# Designing a minibinder for a Pseudomonas KOW domain-containing protein

The target is a KOW domain-containing protein from Pseudomonas: MNRPTQDFLQSLERGSRVIVDQGQNGQVTGKVSKITEKLIFVRLGKELRRFTREDGGTFQAPSPSRSWLLPVEAA

The starting binder is: SAEEQLRILIAIAYYLSDYYEKNGITDEVFEVKVNFKDADYYIKRLQEVEKKIDLLIGLEKQGGNAYIYFVYDPDN

Modelled complex:
Amino acid sequence: MNRPTQDFLQSLERGSRVIVDQGQNGQVTGKVSKITEKLIFVRLGKELRRFTREDGGTFQAPSPSRSWLLPVEAA
Amino acid sequence: SAEEQLRILIAIAYYLSDYYEKNGITDEVFEVKVNFKDADYYIKRLQEVEKKIDLLIGLEKQGGNAYIYFVYDPDN
């Protein structure tokens, strides 16, 4: 499963389109709604999901898997 | 009751929107643990409120628990 680079994560701003890579569950496209000091909030349809700015993985994700933010071009 | 808890969640949303705006708070997340069985009902109803105020409202399910969370977003 691919991991985002720090350069990619630092490039994100409100309105950025991103891929959420769910591993075996596939990839979905989302839009960054808000960035705080430690978190990136991504809108996926009606759902809002939190990702950490440190590594781009799902915030407080269940142990079996995390989703990861990726550039749209990586799809 | 689910209706009573929903009214509380809506009250929290309006309170936080005003509180965060007046105090310039943009980075804090407030979480409320809710009944897992009613969580989908709550988030569906709260999404209508989200459209009217400067909050982002989300739902997180973890380990049989459900949490509604709120964060200020003046550009929502």

All structures and binding outcomes here are computed predictions, untested by experiment.

1. Assuming a binder were built changing valine 29 to methionine, leucine 56 to tyrosine and glutamate 60 to asparagine, would it beat the starting design? Probably not; it is predicted to fall far short. Originally, Val29 rests on target Phe41, Leu56 on target Lys34 and Leu48, and Glu60 forms a salt bridge with target Arg50. The variant has no reliable pose, perhaps because it combines crowding with a lost charge pair. The start remains the working design.

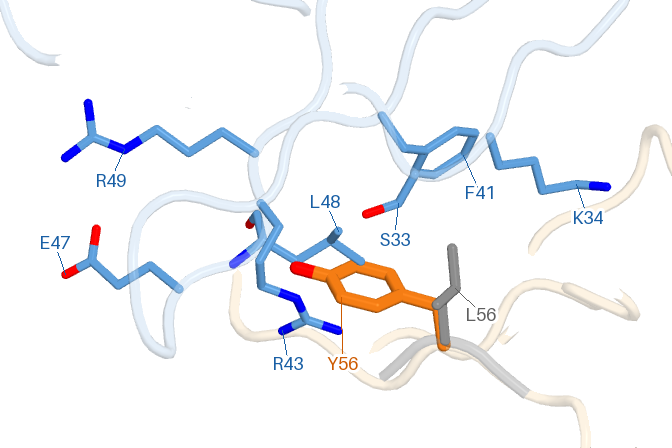
Leucine 56 to tyrosine, overlaid on the earlier pose, with the old side chain gray, the new orange, and target residues including Lys34 and Leu48 blue. Only one of the repeated predictions is pictured each time, with dashes for its possible hydrogen bonds; the discussion ignores those that don't recur across predictions.

2. Is changing aspartate 27 to histidine, valine 71 to leucine and asparagine 76 to tryptophan expected to increase the binder's affinity? No; a large decrease is expected. Loop residue Asp27 touches target Thr36, strand residue Val71 lies against target Lys34 and Phe41, and Asn76 grazes target Arg14. Histidine should ease repulsion from nearby target Glu37, yet no convincing complex forms. Added bulk may outweigh that relief.

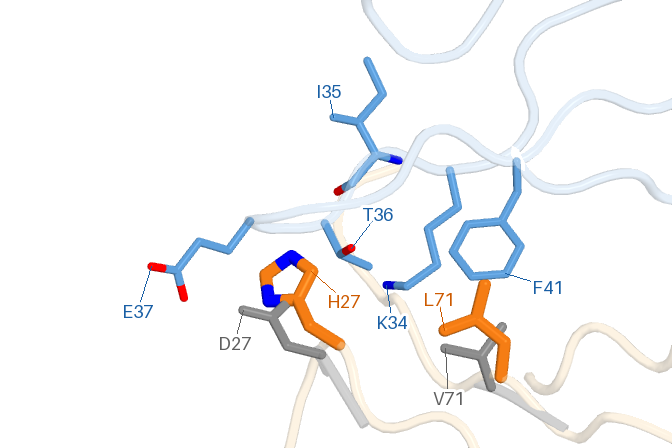
Valine 71 to leucine and aspartate 27 to histidine, overlaid near target Lys34, Thr36, Glu37 and Phe41.

3. Does the binder hold on more tightly after changing glutamate 60 to leucine and aspartate 73 to tyrosine? Seemingly not; its predicted grip loosens greatly. Glu60, on the second strand, pairs with target Arg50, and loop residue Asp73 with target Arg14. Neutral replacements cannot form salt bridges, which may explain why the variant's placement is uncertain.

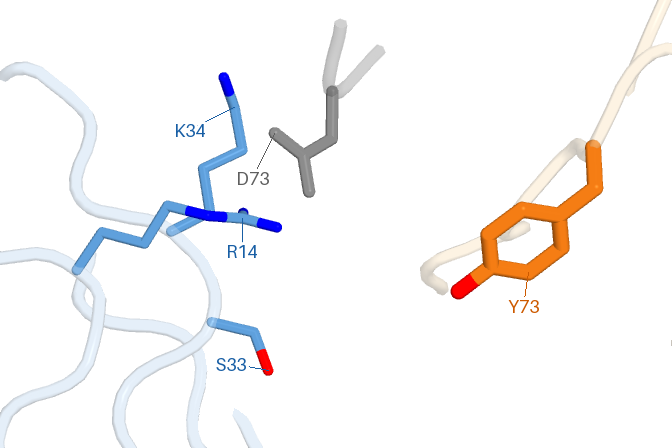
Aspartate 73 to tyrosine, overlaid near target Arg14 and Lys34.

4. Would a binder changing leucine 56 to valine and glutamate 60 to phenylalanine outcompete the working design? No, it is predicted to lose badly. No dependable pose emerges. Valine may be too short to reach target Lys34 and Leu48, and phenylalanine offers target Arg50 no negative charge.

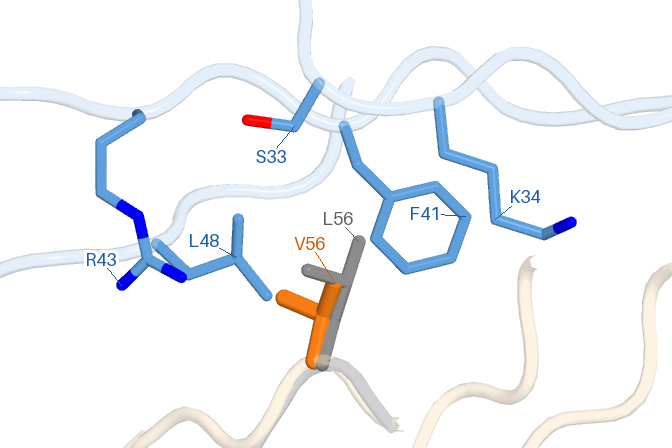
Leucine 56 to valine, overlaid near target Lys34 and Leu48.

5. How does the binder fare after changing glycine 58 to tyrosine and tyrosine 69 to isoleucine? It is predicted to fare far worse. Gly58 only brushes target Leu48, while Tyr69, on the third strand, lies against target Phe41, Leu48 and Arg50 and hydrogen bonds to that leucine's backbone. The variant cannot be placed confidently; crowding at 58 or lost contacts at 69 could be responsible.

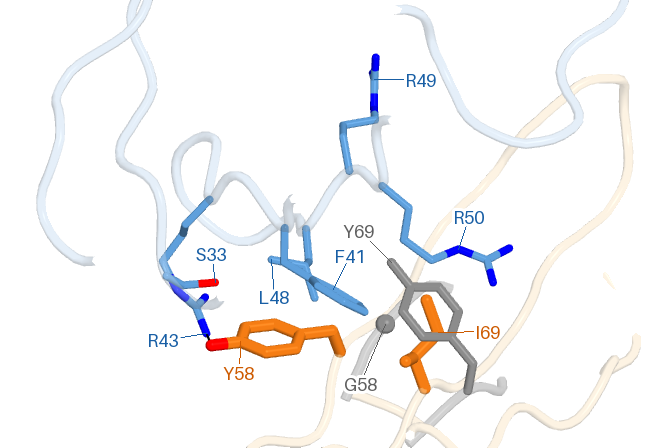
Tyrosine 69 to isoleucine and glycine 58 to tyrosine, with target Phe41, Leu48 and Arg50.

6. Assuming a binder were built changing glutamate 50 to aspartate and aspartate 73 to glutamate, would it beat the working design? Probably not; much weaker binding is predicted. Helix residue Glu50 pairs with target Arg43, and Asp73 with target Arg14. Both charges survive but the pose becomes uncertain, suggesting that side-chain length matters in at least one pair.

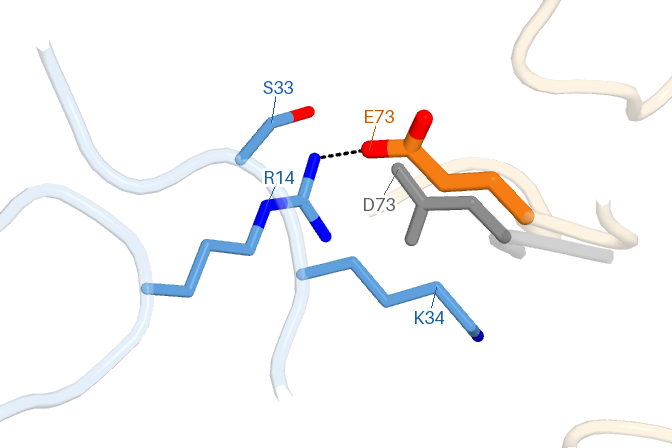
Aspartate 73 to glutamate, with target Arg14 and Lys34.

7. Is changing leucine 56 to glycine and tyrosine 69 to serine expected to increase the binder's affinity? No; a steep drop is expected. These substitutions remove surface that covers target Lys34, Phe41, Leu48 and Arg50, and glycine can destabilize a strand. Either effect could explain the absence of a clear pose.

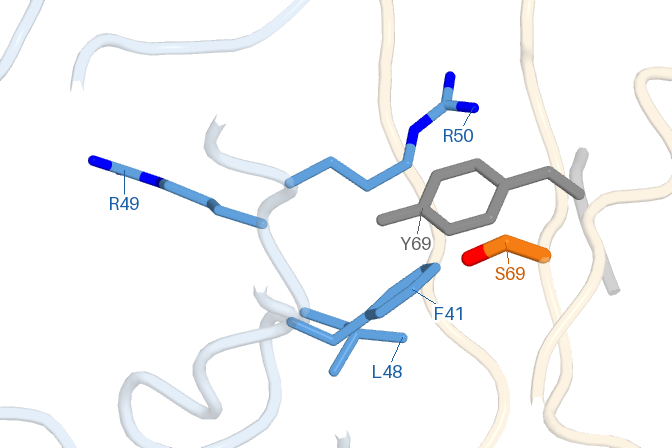
Tyrosine 69 to serine, overlaid near target Phe41, Leu48 and Arg50.

8. Does the binder hold on more tightly after changing threonine 26 to proline and glycine 58 to glutamate? Seemingly not; its modelled grip is far looser. Thr26 hydrogen bonds through its backbone to target Lys34, and Gly58 skims target Leu48. The variant lacks a trustworthy pose. Proline may distort the loop, while glutamate would put charge beside a hydrophobic side chain.

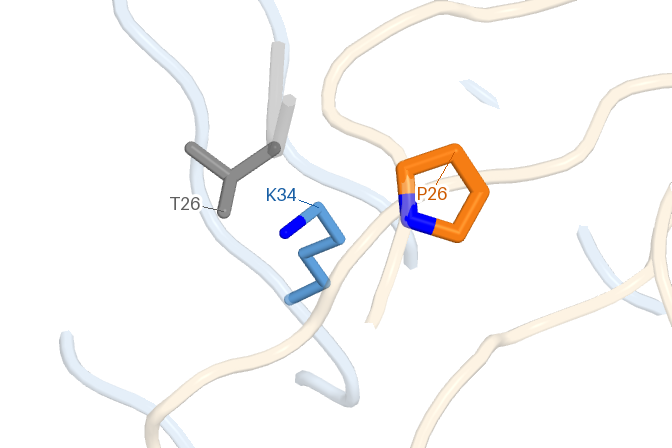
Threonine 26 to proline, overlaid near target Lys34.

9. Would a binder changing glutamate 60 to aspartate and tyrosine 69 to histidine outcompete the working design? No, it is expected to lose. Although a negative charge and a ring remain, the placement is unreliable. Aspartate may reach target Arg50 poorly, and the more polar histidine may suit target Phe41 and Leu48 less well.

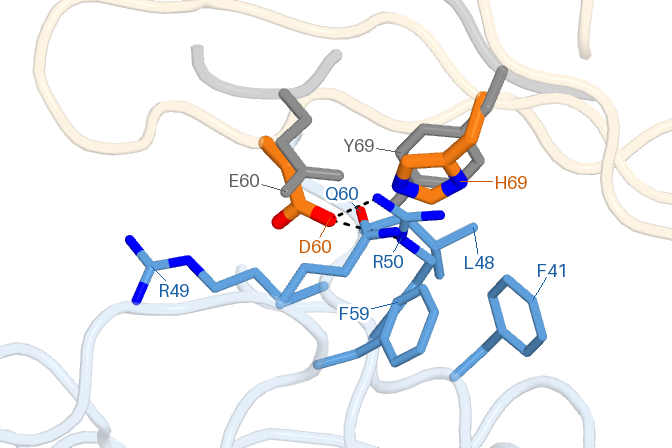
Tyrosine 69 to histidine and glutamate 60 to aspartate, with target Phe41, Leu48 and Arg50.

10. How does the binder fare after changing lysine 33 to arginine, tyrosine 69 to leucine and asparagine 76 to aspartate? It is predicted to fare better, and becomes the working design. Leu69 keeps only the tyrosine's contact with target Arg50, and Leu56 leaves target Leu48. However, Ile43 now meets target Lys46, the Ile57 backbone bonds to target Arg43, and Leu59 pairs backbone to backbone with target Lys46. Neither Arg33 nor Asp76 makes steady contact. Leucine may let the second strand settle closer, though no substitution is tested alone.

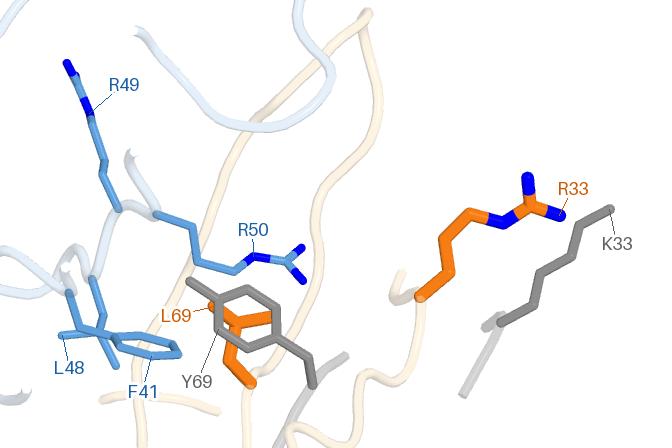
Tyrosine 69 to leucine and lysine 33 to arginine, with target Phe41, Leu48 and Arg50.

11. Assuming a binder were built changing glutamate 31 to methionine, glutamate 50 to phenylalanine and aspartate 75 to serine, would it beat the working design? Probably not; it is predicted to trail far behind. Glu31 and Glu50 form salt bridges with target Arg50 and Arg43, respectively, and Asp75 grazes target Arg14. Stripping acids from opposite these arginines plausibly explains the unresolved pose.

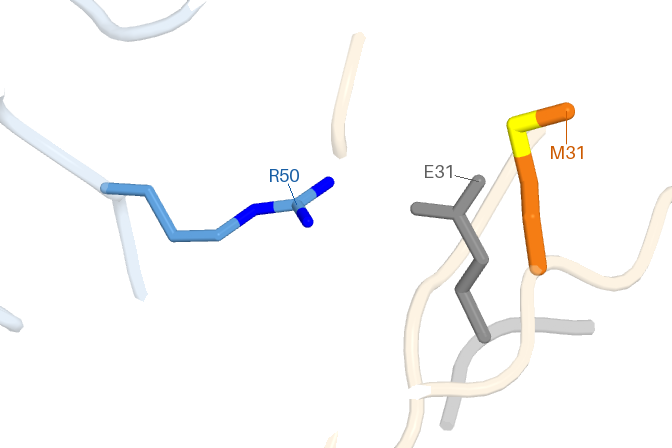
Glutamate 31 to methionine, overlaid near target Arg50.

12. Is changing glutamine 62 to histidine and tyrosine 72 to leucine expected to increase the binder's affinity? Yes, an increase is expected, and both are kept. Gln62 hydrogen bonds to the backbone of target Phe59 and Gln60, whereas His62 merely brushes target Arg50. Leu72 preserves a backbone bond to target Lys34, which binder Pro74 now also touches. That packing may help, but the contacts do not fully explain the gain.

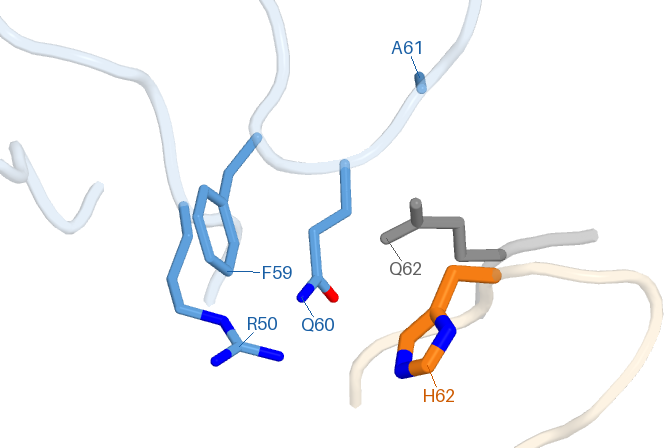
Glutamine 62 to histidine, with target Arg50, Phe59 and Gln60.

13. Does the binder hold on more tightly after changing threonine 26 to tyrosine and aspartate 73 to asparagine? Seemingly not; its predicted grip loosens. Tyr26 retains the backbone bond to target Lys34, but Asn73 trades the salt bridge with target Arg14 for glancing contacts. Since asparagine resembles aspartate in size, the missing charge is a likely contributor.

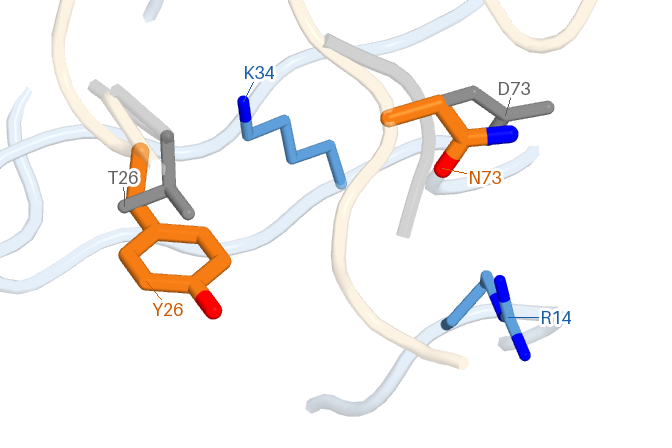
Aspartate 73 to asparagine and threonine 26 to tyrosine, with target Arg14 and Lys34.

14. Would a binder changing aspartate 54 to asparagine and aspartate 76 to asparagine outcompete the working design? Yes, it is predicted to, and both carry forward, restoring the original Asn76. Loop position 54 has no steady contact before or after, and position 76 gives up a faint touch on target Arg14. The contacts leave this improvement unexplained.

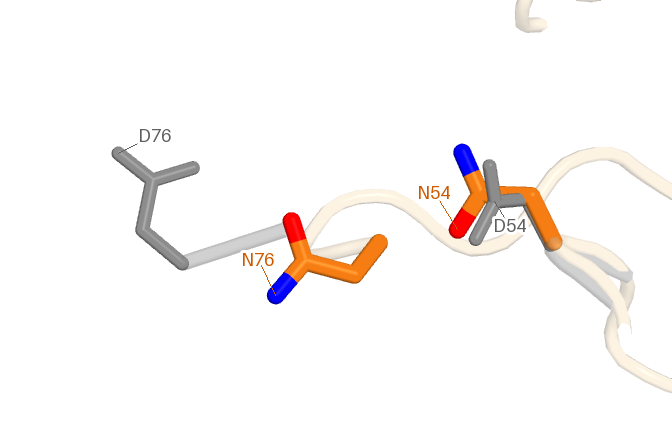
Aspartates 54 and 76 to asparagine, with the old binder overlaid on the new pose and no target residue close enough to draw.

15. How does the binder fare after changing glutamate 60 to lysine and proline 74 to isoleucine? It is predicted to fare much worse. Glu60 holds target Arg50 by a salt bridge and a hydrogen bond to its backbone, while Pro74 nestles against target Arg14 and Lys34. No credible pose remains; lysine may repel the arginine, and isoleucine may reshape the loop.

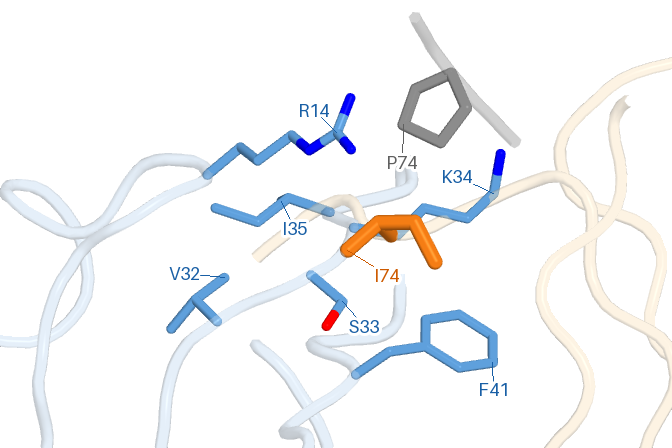
Proline 74 to isoleucine, overlaid near target Arg14 and Lys34.

16. Assuming a binder were built changing isoleucine 57 to valine and aspartate 75 to glutamate, would it beat the working design? Probably not; it is predicted to fall short. Val57 keeps the backbone bond to target Arg43, and Glu75 keeps the packing and salt bridge that Asp75 now makes with target Arg14. These unchanged contacts offer no explanation.

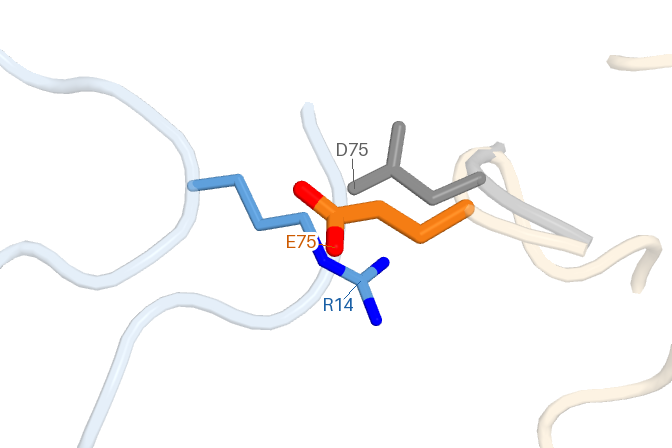
Aspartate 75 to glutamate, with target Arg14.

17. Is changing glutamate 50 to valine, leucine 59 to phenylalanine and glutamate 60 to proline expected to increase the binder's affinity? No; a large decrease is expected. The acids facing target Arg43 and Arg50 disappear, and the pose is uncertain. Proline may also disrupt the strand where Leu59 pairs with the backbone of target Lys46 and Leu48.

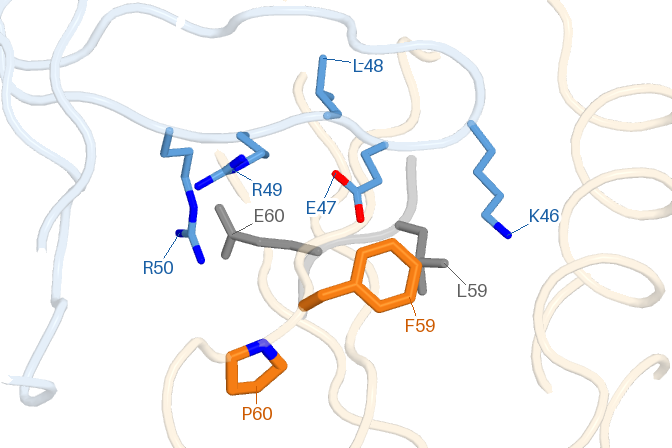
Leucine 59 to phenylalanine and glutamate 60 to proline, overlaid near target Lys46, Leu48 and Arg50.

18. Does the binder hold on more tightly after changing glutamate 21 to lysine and proline 74 to isoleucine? Seemingly not; its modelled grip weakens. Helix position 21 makes no steady contact either way, while Ile74 loses proline's packing against target Arg14 and Lys34. That loss may be responsible, although added positive charge could also disfavor this basic site.

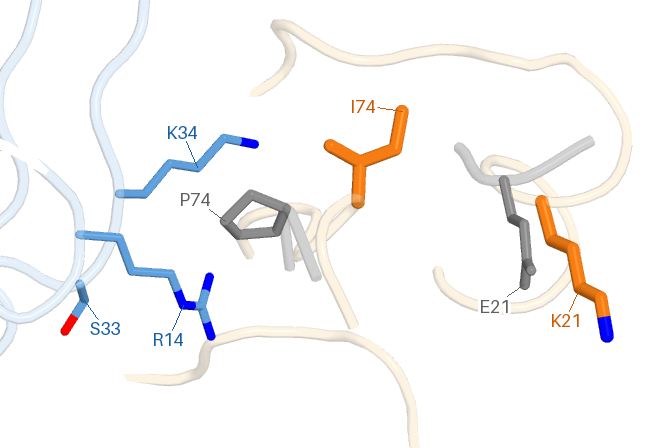
Proline 74 to isoleucine and glutamate 21 to lysine, with target Arg14 and Lys34.

The best design overall comes from trial 14: SAEEQLRILIAIAYYLSDYYEKNGITDEVFEVRVNFKDADYYIKRLQEVEKKINLLIGLEKHGGNAYILFVLDPDN

It carries lysine 33 to arginine, aspartate 54 to asparagine, glutamine 62 to histidine, tyrosine 69 to leucine and tyrosine 72 to leucine. It is predicted to bind far better than the start, with moderate confidence in its interface.

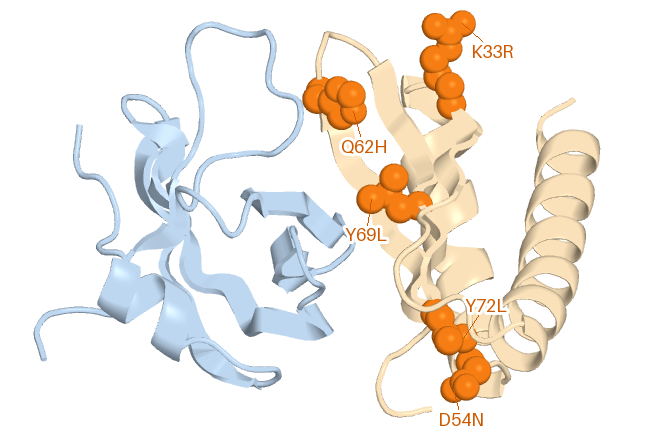
The final complex, with the target pale blue, the binder pale orange and side chains that differ from the start as orange spheres.

The predictions favor a binder that meets the target's basic residues with well-placed acids: Glu31 and Glu60 for target Arg50, Glu50 for target Arg43, Asp40 for target Lys46, and Asp73 and Asp75 for target Arg14. They also favor backbone hydrogen bonds from binder positions 57 and 59 to target Arg43, Lys46 and Leu48, and from 26 and 72 to target Lys34. Modest nonpolar side chains supply packing: Val29 on target Phe41, Ile43 and Leu59 on target Lys46, Leu69 on target Arg50, and Leu56, Val71 and Pro74 around target Lys34.

The predictions disfavor neutralizing, reversing or resizing the paired acids, and replacing binder Leu56, Gly58 or Pro74. Because every trial combines substitutions, each single-position preference remains an inference.